Student: The target is a bacterial SnoaL-like domain-containing protein, with this sequence: MMNETISTSTSTSTSTSTSTSTTSNAAADADVCRLMDAWVEAVRAKDVEASVSHYTSDAVIFGLAPPLSIRGQDREGAEGWYATFEGPITYEVRDLSITSSEDVAFCHGLVRIAGARTSGEATDIWVRTTMGMRKVDGAWRITHEHQSTPFYMDGSERAAVDLKP

The starting minibinder is: SLLELAKRLLRLAAKRGLDAEEYFELAEELFEEYARERGYSDEEFDEQAERFGKITSNAARYMPGVQR

All structures and binding outcomes here are computed rather than measured. What happens in the first trial, with L3W and R51N in the binder?

Tutor: The modelled interaction gets much weaker. Leu3, in the binder's first helix, lies against the target's Tyr82 and Ala83, while Arg51, in its third helix, forms a salt bridge with the target's Glu79. The variant has no reliable predicted placement. Tryptophan may be too bulky, and neutral asparagine cannot keep the charge pairing.

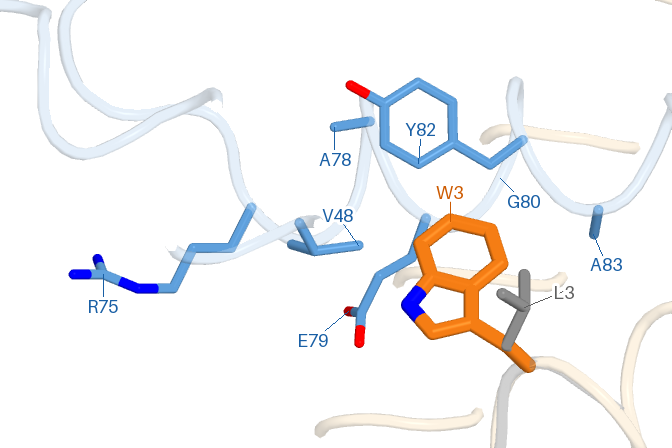
L3W laid onto the starting pose near the target's Glu79, Tyr82 and Ala83, with the old side chain gray, the new one orange and target residues blue. The close-ups each come from a single predicted structure, whose polar contacts are dashed; the text counts only contacts that most of the models share.

Student: What about L10F, K54R and N58Y?

Tutor: They weaken the modelled interaction. In the baseline, our best design so far, Leu10 rests on the target's Ala83 and Thr84, Lys54 on its Glu76, and Asn58 on its Gly77. All three substitutions add bulk against one target helix, so crowding is possible, but the new pose is too uncertain to tell.

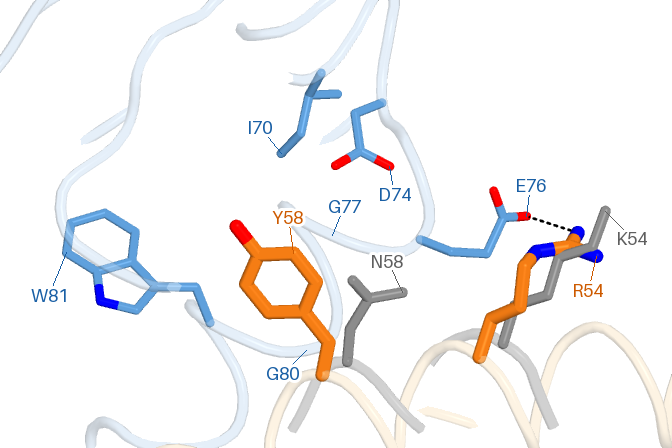
N58Y and K54R near the target's Asp74, Glu76 and Gly77.

Student: How does K7R fare with R51N?

Tutor: The modelled interaction comes out weaker, without a dependable pose. The binder's Lys7 touches the target's Ala83 and hydrogen bonds to its Glu86 backbone, but also sits near the target's positive Lys46. Arginine retains that potentially repulsive charge, while Asn51 again gives up the salt bridge.

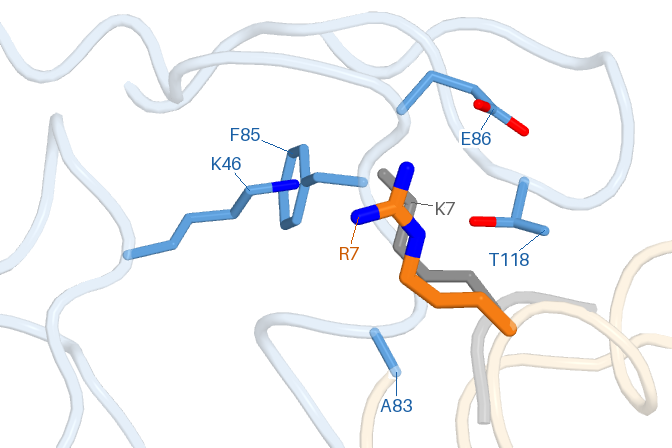
K7R near the target's Lys46, Ala83 and Glu86.

Student: And K7A, N58Y and R61K?

Tutor: The modelled interaction gets much stronger, and this becomes the baseline. Ala7 only grazes the target's Ala83 and loses the backbone hydrogen bond, but it removes the positive charge beside Lys46. Tyr58 keeps the Gly77 contact, reaches Glu76 and hydrogen bonds to the target's Asp74. Lys61 preserves arginine's hydrogen bond to the backbone of Pro66, in a target loop. Elsewhere, the binder's Arg11 gains contact with Thr118 and its Tyr62 leaves Ala65. Less repulsion and the new tyrosine contacts could both contribute.

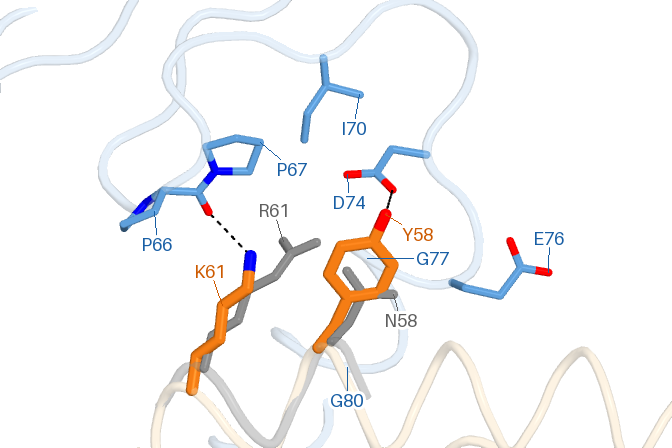
N58Y and R61K near the target's Pro66, Asp74, Glu76 and Gly77.

Student: What do L10K, I55M and Y62S do?

Tutor: They leave the modelled interaction much weaker and the pose unresolved. The binder's Leu10 covers the target's Ala83 and Thr84, its Ile55 lies against Glu76 and Glu79, and its Tyr62 meets Trp81 and Thr84. Putting a charge at 10, a more flexible chain at 55 and a small polar group at 62 plausibly undoes that packing.

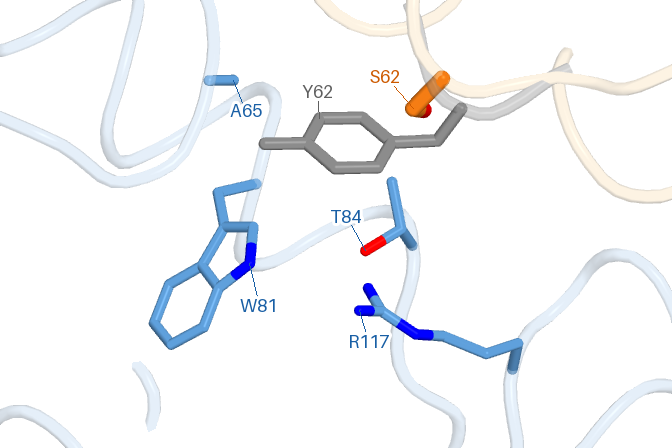
Y62S laid onto the baseline pose near the target's Trp81 and Thr84.

Student: Suppose we take R51A and I55N.

Tutor: Then the modelled interaction weakens sharply, and no trustworthy placement emerges. The baseline's Arg51 forms salt bridges with the target's Glu76 and Glu79, and Ile55 packs against the same pair. Alanine cannot pair with their charges, and asparagine is probably a poor match for the nonpolar stems of their side chains.

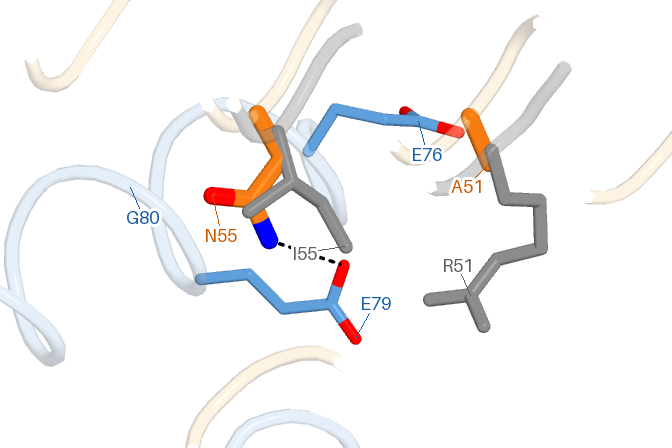
I55N and R51A near the target's Glu76 and Glu79.

Student: What comes of L10M, R11P and A59E?

Tutor: A much weaker modelled interaction, with an uncertain pose. Methionine keeps position 10 hydrophobic, but proline removes Arg11's salt bridge to the target's Glu86 and may distort the first helix. The binder's Ala59 sits against the target's Gly80. Glycine allows helices to approach closely, so a long, charged glutamate may not fit there.

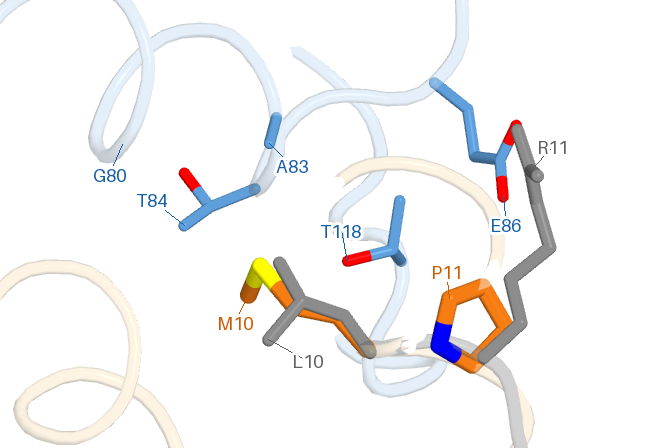
L10M and R11P laid onto the baseline pose near the target's Ala83, Thr84, Glu86 and Thr118.

Student: How about R11I and K54R?

Tutor: The modelled interaction is much weaker. Ile11 still touches the target's Thr118, but the salt bridge to Glu86 is gone. Arg54 keeps lysine's packing on the target's Glu76 and adds a salt bridge to it. This suggests that salt bridges are not interchangeable: the one at Glu86 may matter more because it anchors the first helix.

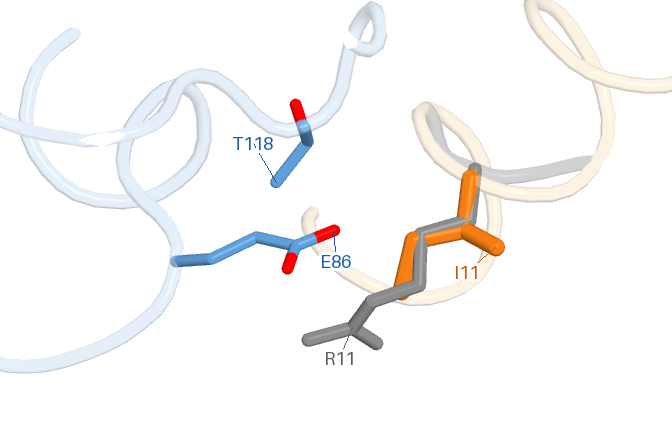
R11I near the target's Glu86 and Thr118.

Student: What happens with L10G, I55P and Y58R?

Tutor: Here the modelled interaction becomes far weaker, with no convincing pose. Glycine removes the side chain covering the target's Ala83 and Thr84, and arginine replaces the ring beside its Asp74, Glu76 and Gly77. Glycine and proline also tend to destabilize helices, so both contacting helices of the binder may suffer.

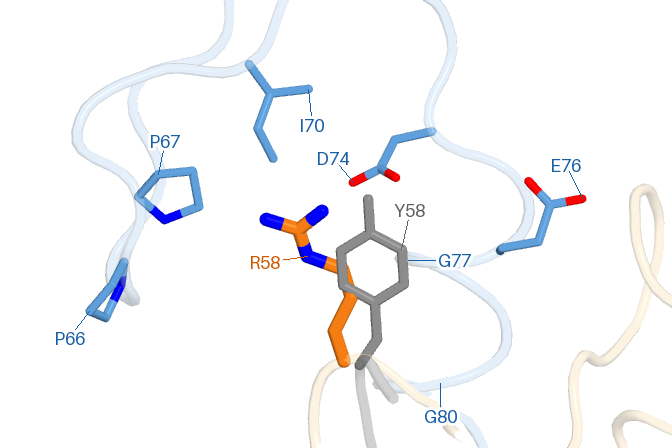
Y58R laid onto the baseline pose near the target's Asp74, Glu76 and Gly77.

Student: And L3M with R8E?

Tutor: The modelled interaction gets stronger, and both substitutions enter the baseline. Met3 lies against the target's Glu79, Tyr82 and Ala83, just as leucine does in the previous baseline, and the binder's Ala7 settles onto Ala83. Position 8, also in the first helix, makes no lasting target contact as either residue. Flexible methionine may fit better, or the charge reversal may help indirectly, but the contacts do not settle it.

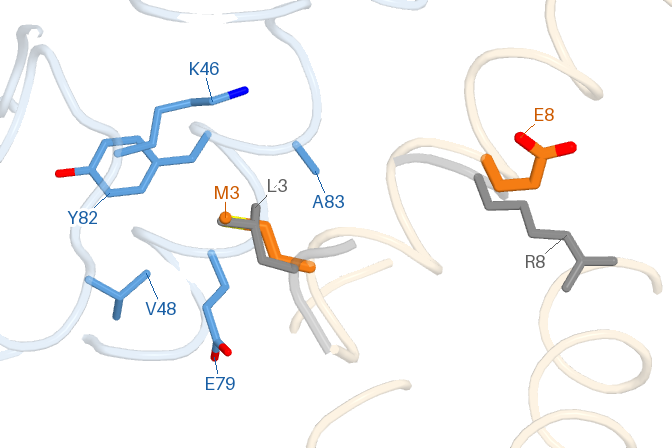
L3M and R8E near the target's Lys46, Glu79, Tyr82 and Ala83.

Student: Where do L10F, Y58H and K61S take us?

Tutor: To a weaker modelled interaction. Phe10 keeps the target's Thr84 but trades Ala83 for the loop residues Thr118 and Ser119. His58 retains only the Gly77 contact. Ser61 merely brushes Ala65 and Pro66, apparently too short for lysine's backbone hydrogen bond. The binder's Tyr62 regains Ala65, but any of those losses might outweigh that.

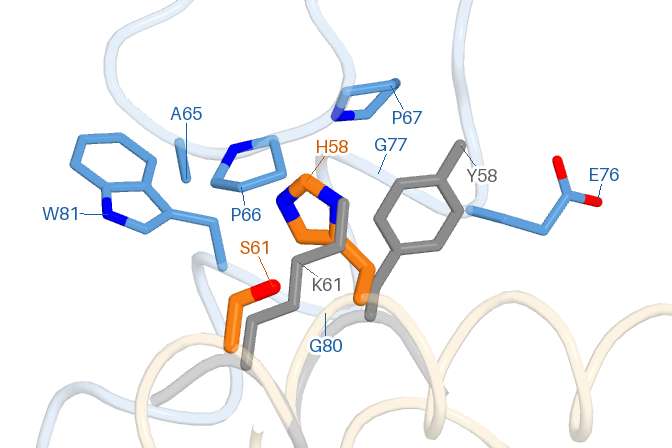
Y58H and K61S near the target's Ala65, Pro66, Glu76 and Gly77.

Student: What about R11L, A14F and I55V?

Tutor: Together they make the modelled interaction much weaker. Leu11 loses the salt bridge to the target's Glu86 and hardly reaches Thr118. Phe14, further along the first helix, touches Ser119 just as alanine does, and Val55 keeps Glu76 and Glu79. The binder's Tyr62 gains Ala65, but Met3 loses Glu79 and Ala7 loses Ala83. The first helix may sit less well without its charged anchor.

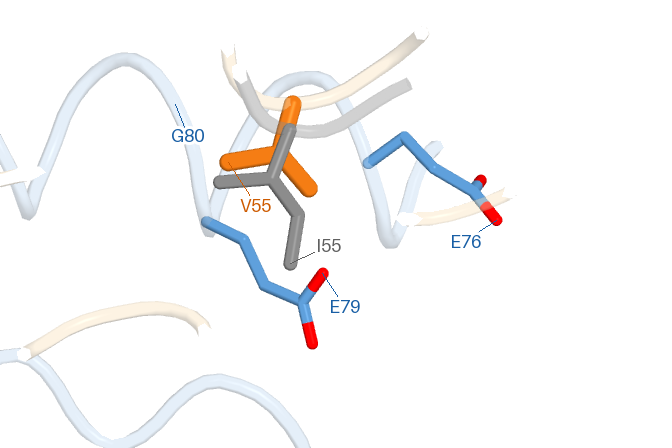
I55V near the target's Glu76, Glu79 and Gly80.

Student: How do M3F, K54S and Y58R turn out?

Tutor: The modelled interaction is far weaker, and the binder's placement is unclear. Phenylalanine puts a rigid ring where Met3 meets the target's Glu79, Tyr82 and Ala83. Serine shortens the side chain lying on Glu76, and arginine displaces the tyrosine bonded to Asp74. The target's acidic residues might seem to invite arginine, but charge alone does not ensure a fit.

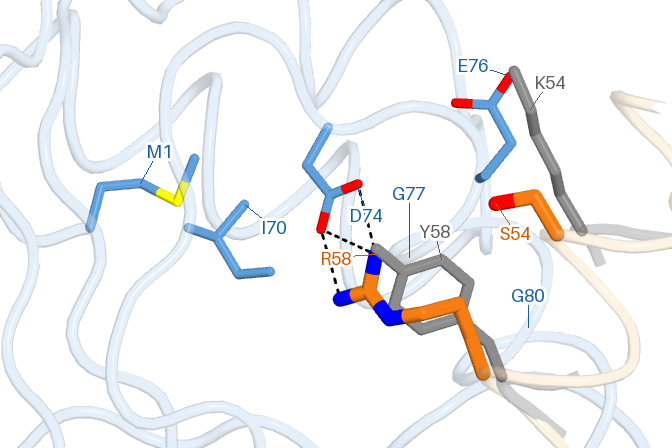
Y58R and K54S near the target's Asp74, Glu76 and Gly77.

Student: And Y58S, M63I and V66L?

Tutor: These strengthen the modelled interaction and give a new baseline. Ser58 gives up tyrosine's contacts with the target's Asp74 and Glu76 and instead hydrogen bonds to the Gly77 backbone, while the binder's Tyr62 regains Ala65. In the binder's closing loop, position 63 only skims the target's Ser119 before and after, and position 66 has no persistent contact. A small polar residue may suit the exposed glycine backbone, though the loop substitutions could help indirectly. The Asp74 bond is evidently dispensable.

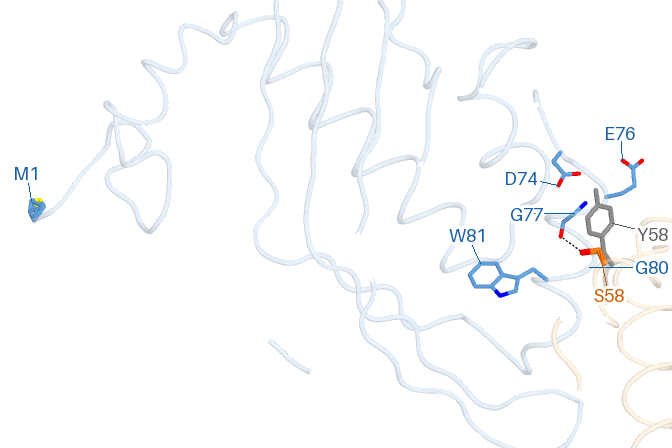
Y58S near the target's Asp74, Glu76 and Gly77.

Student: What is the effect of L10H, R51F and K61L?

Tutor: The modelled interaction gets much weaker. His10 keeps leucine's packing and adds hydrogen bonds to the target's Thr118 and Ala83 backbone. However, Phe51 touches Glu76 with neither of arginine's salt bridges, and Leu61 cannot make lysine's bond to Pro66. The binder's Ile55 also loses Glu76, Ser58 its Gly77 bond, and Tyr62 its Thr84 contact. The third helix seems to loosen more than the new bonds can offset.

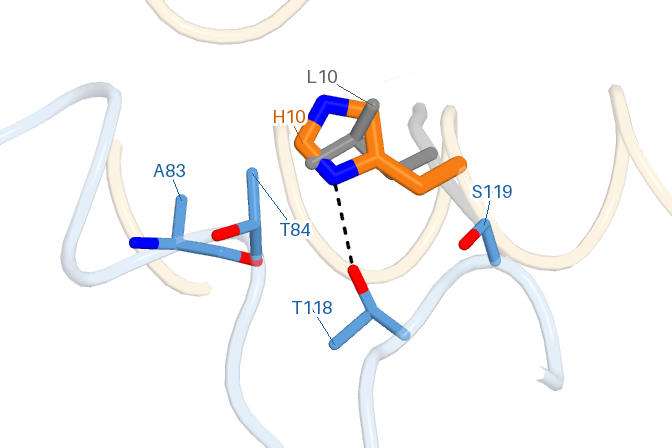
L10H near the target's Ala83, Thr84 and Thr118.

Student: What do L10P and Y62E give?

Tutor: A far weaker modelled interaction, lacking a credible pose. The binder's Leu10 and Tyr62 both pack on the target's Thr84, from different helices, and Tyr62 also covers Ala65 and Trp81. Proline may bend the first helix, while glutamate offers a charge where an aromatic ring meets a largely nonpolar surface.

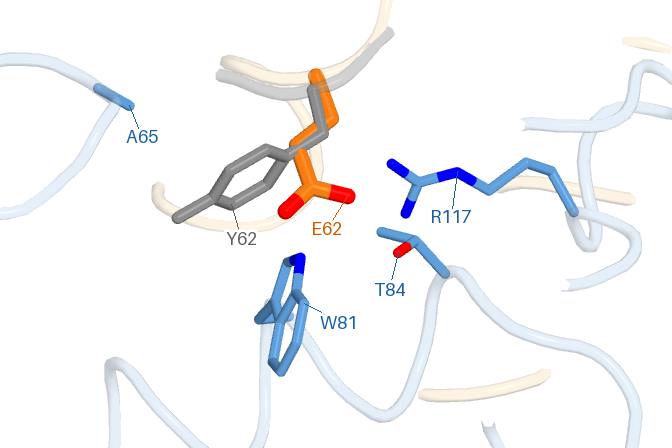
Y62E laid onto the baseline pose near the target's Ala65, Trp81 and Thr84.

Student: And L10P paired with R51Q?

Tutor: The modelled interaction weakens greatly. Pro10 touches the target's Thr118 instead of Ala83 and Thr84. The binder's Arg11 also reaches Thr118, while Met3 loses Tyr82 and Ala83, suggesting that the first helix shifts. Gln51 still lies against the target's Glu76, but being neutral it forms no salt bridges.

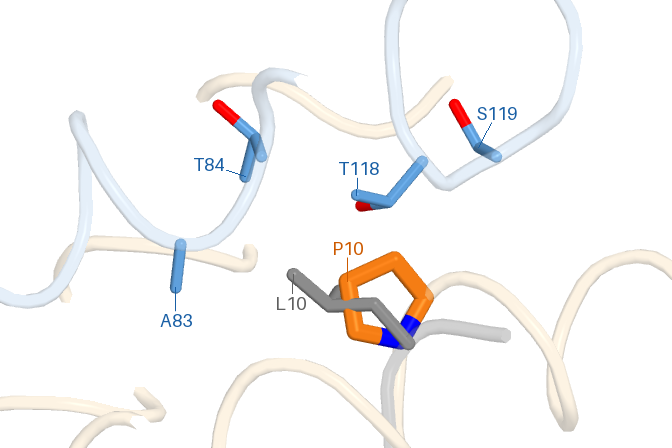
L10P near the target's Ala83, Thr84 and Thr118.

Student: What about R11Y and R51H?

Tutor: With those, the modelled interaction is much weaker. Tyr11 loses the salt bridge to the target's Glu86 and only grazes Thr118. His51 still packs on Glu76, with hydrogen bonds to Glu76 and Glu79 replacing the salt bridges. Histidine is usually neutral, so these bonds probably cannot stand in for arginine's charge, though the change at 11 may also explain the drop.

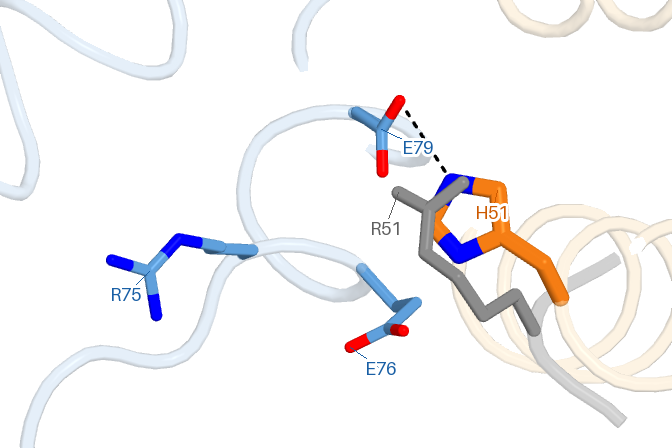
R51H near the target's Glu76 and Glu79.

Student: Which design is best overall?

Tutor: The baseline reached with Y58S, M63I and V66L. It differs from the start by L3M, K7A, R8E, N58S, R61K, M63I and V66L, and its modelled interaction is much stronger, with a confidently predicted interface. Its sequence is: SLMELAAELLRLAAKRGLDAEEYFELAEELFEEYARERGYSDEEFDEQAERFGKITSSAAKYIPGLQR

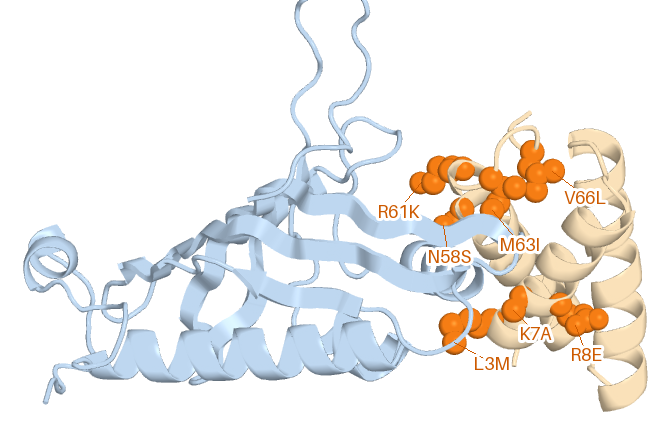
The whole final complex, with the target pale blue, the binder pale orange and side chains that differ from the start as orange spheres.

Student: So what does this target want from a binder?

Tutor: The predictions favor two helices lying along the target's helix from Glu76 to Thr84, with positive charges at either end: the binder's Arg51 for Glu76 and Glu79, and its Arg11 for Glu86. Between them they favor hydrophobic packing, with Met3 on Tyr82 and Ala83, Leu10 on Ala83 and Thr84, Ile55 against the glutamate stems, and aromatic Tyr62 on Ala65, Trp81 and Thr84.

The best design has small binder residues at close approaches: Ala14 by Ser119, Ala59 on Gly80, and Ser58 bonding to the Gly77 backbone, although tyrosine also serves at 58. Long, basic side chains suit its position 54, along Glu76, and 61, reaching the Pro66 backbone.

Since substitutions always come in groups, each preference is an inference. On that basis, the predictions argue against neutralizing either anchoring arginine, keeping a positive charge at 7 beside the target's Lys46, placing large rings at 3, and putting proline, glycine or charged groups in place of the hydrophobic packing residues.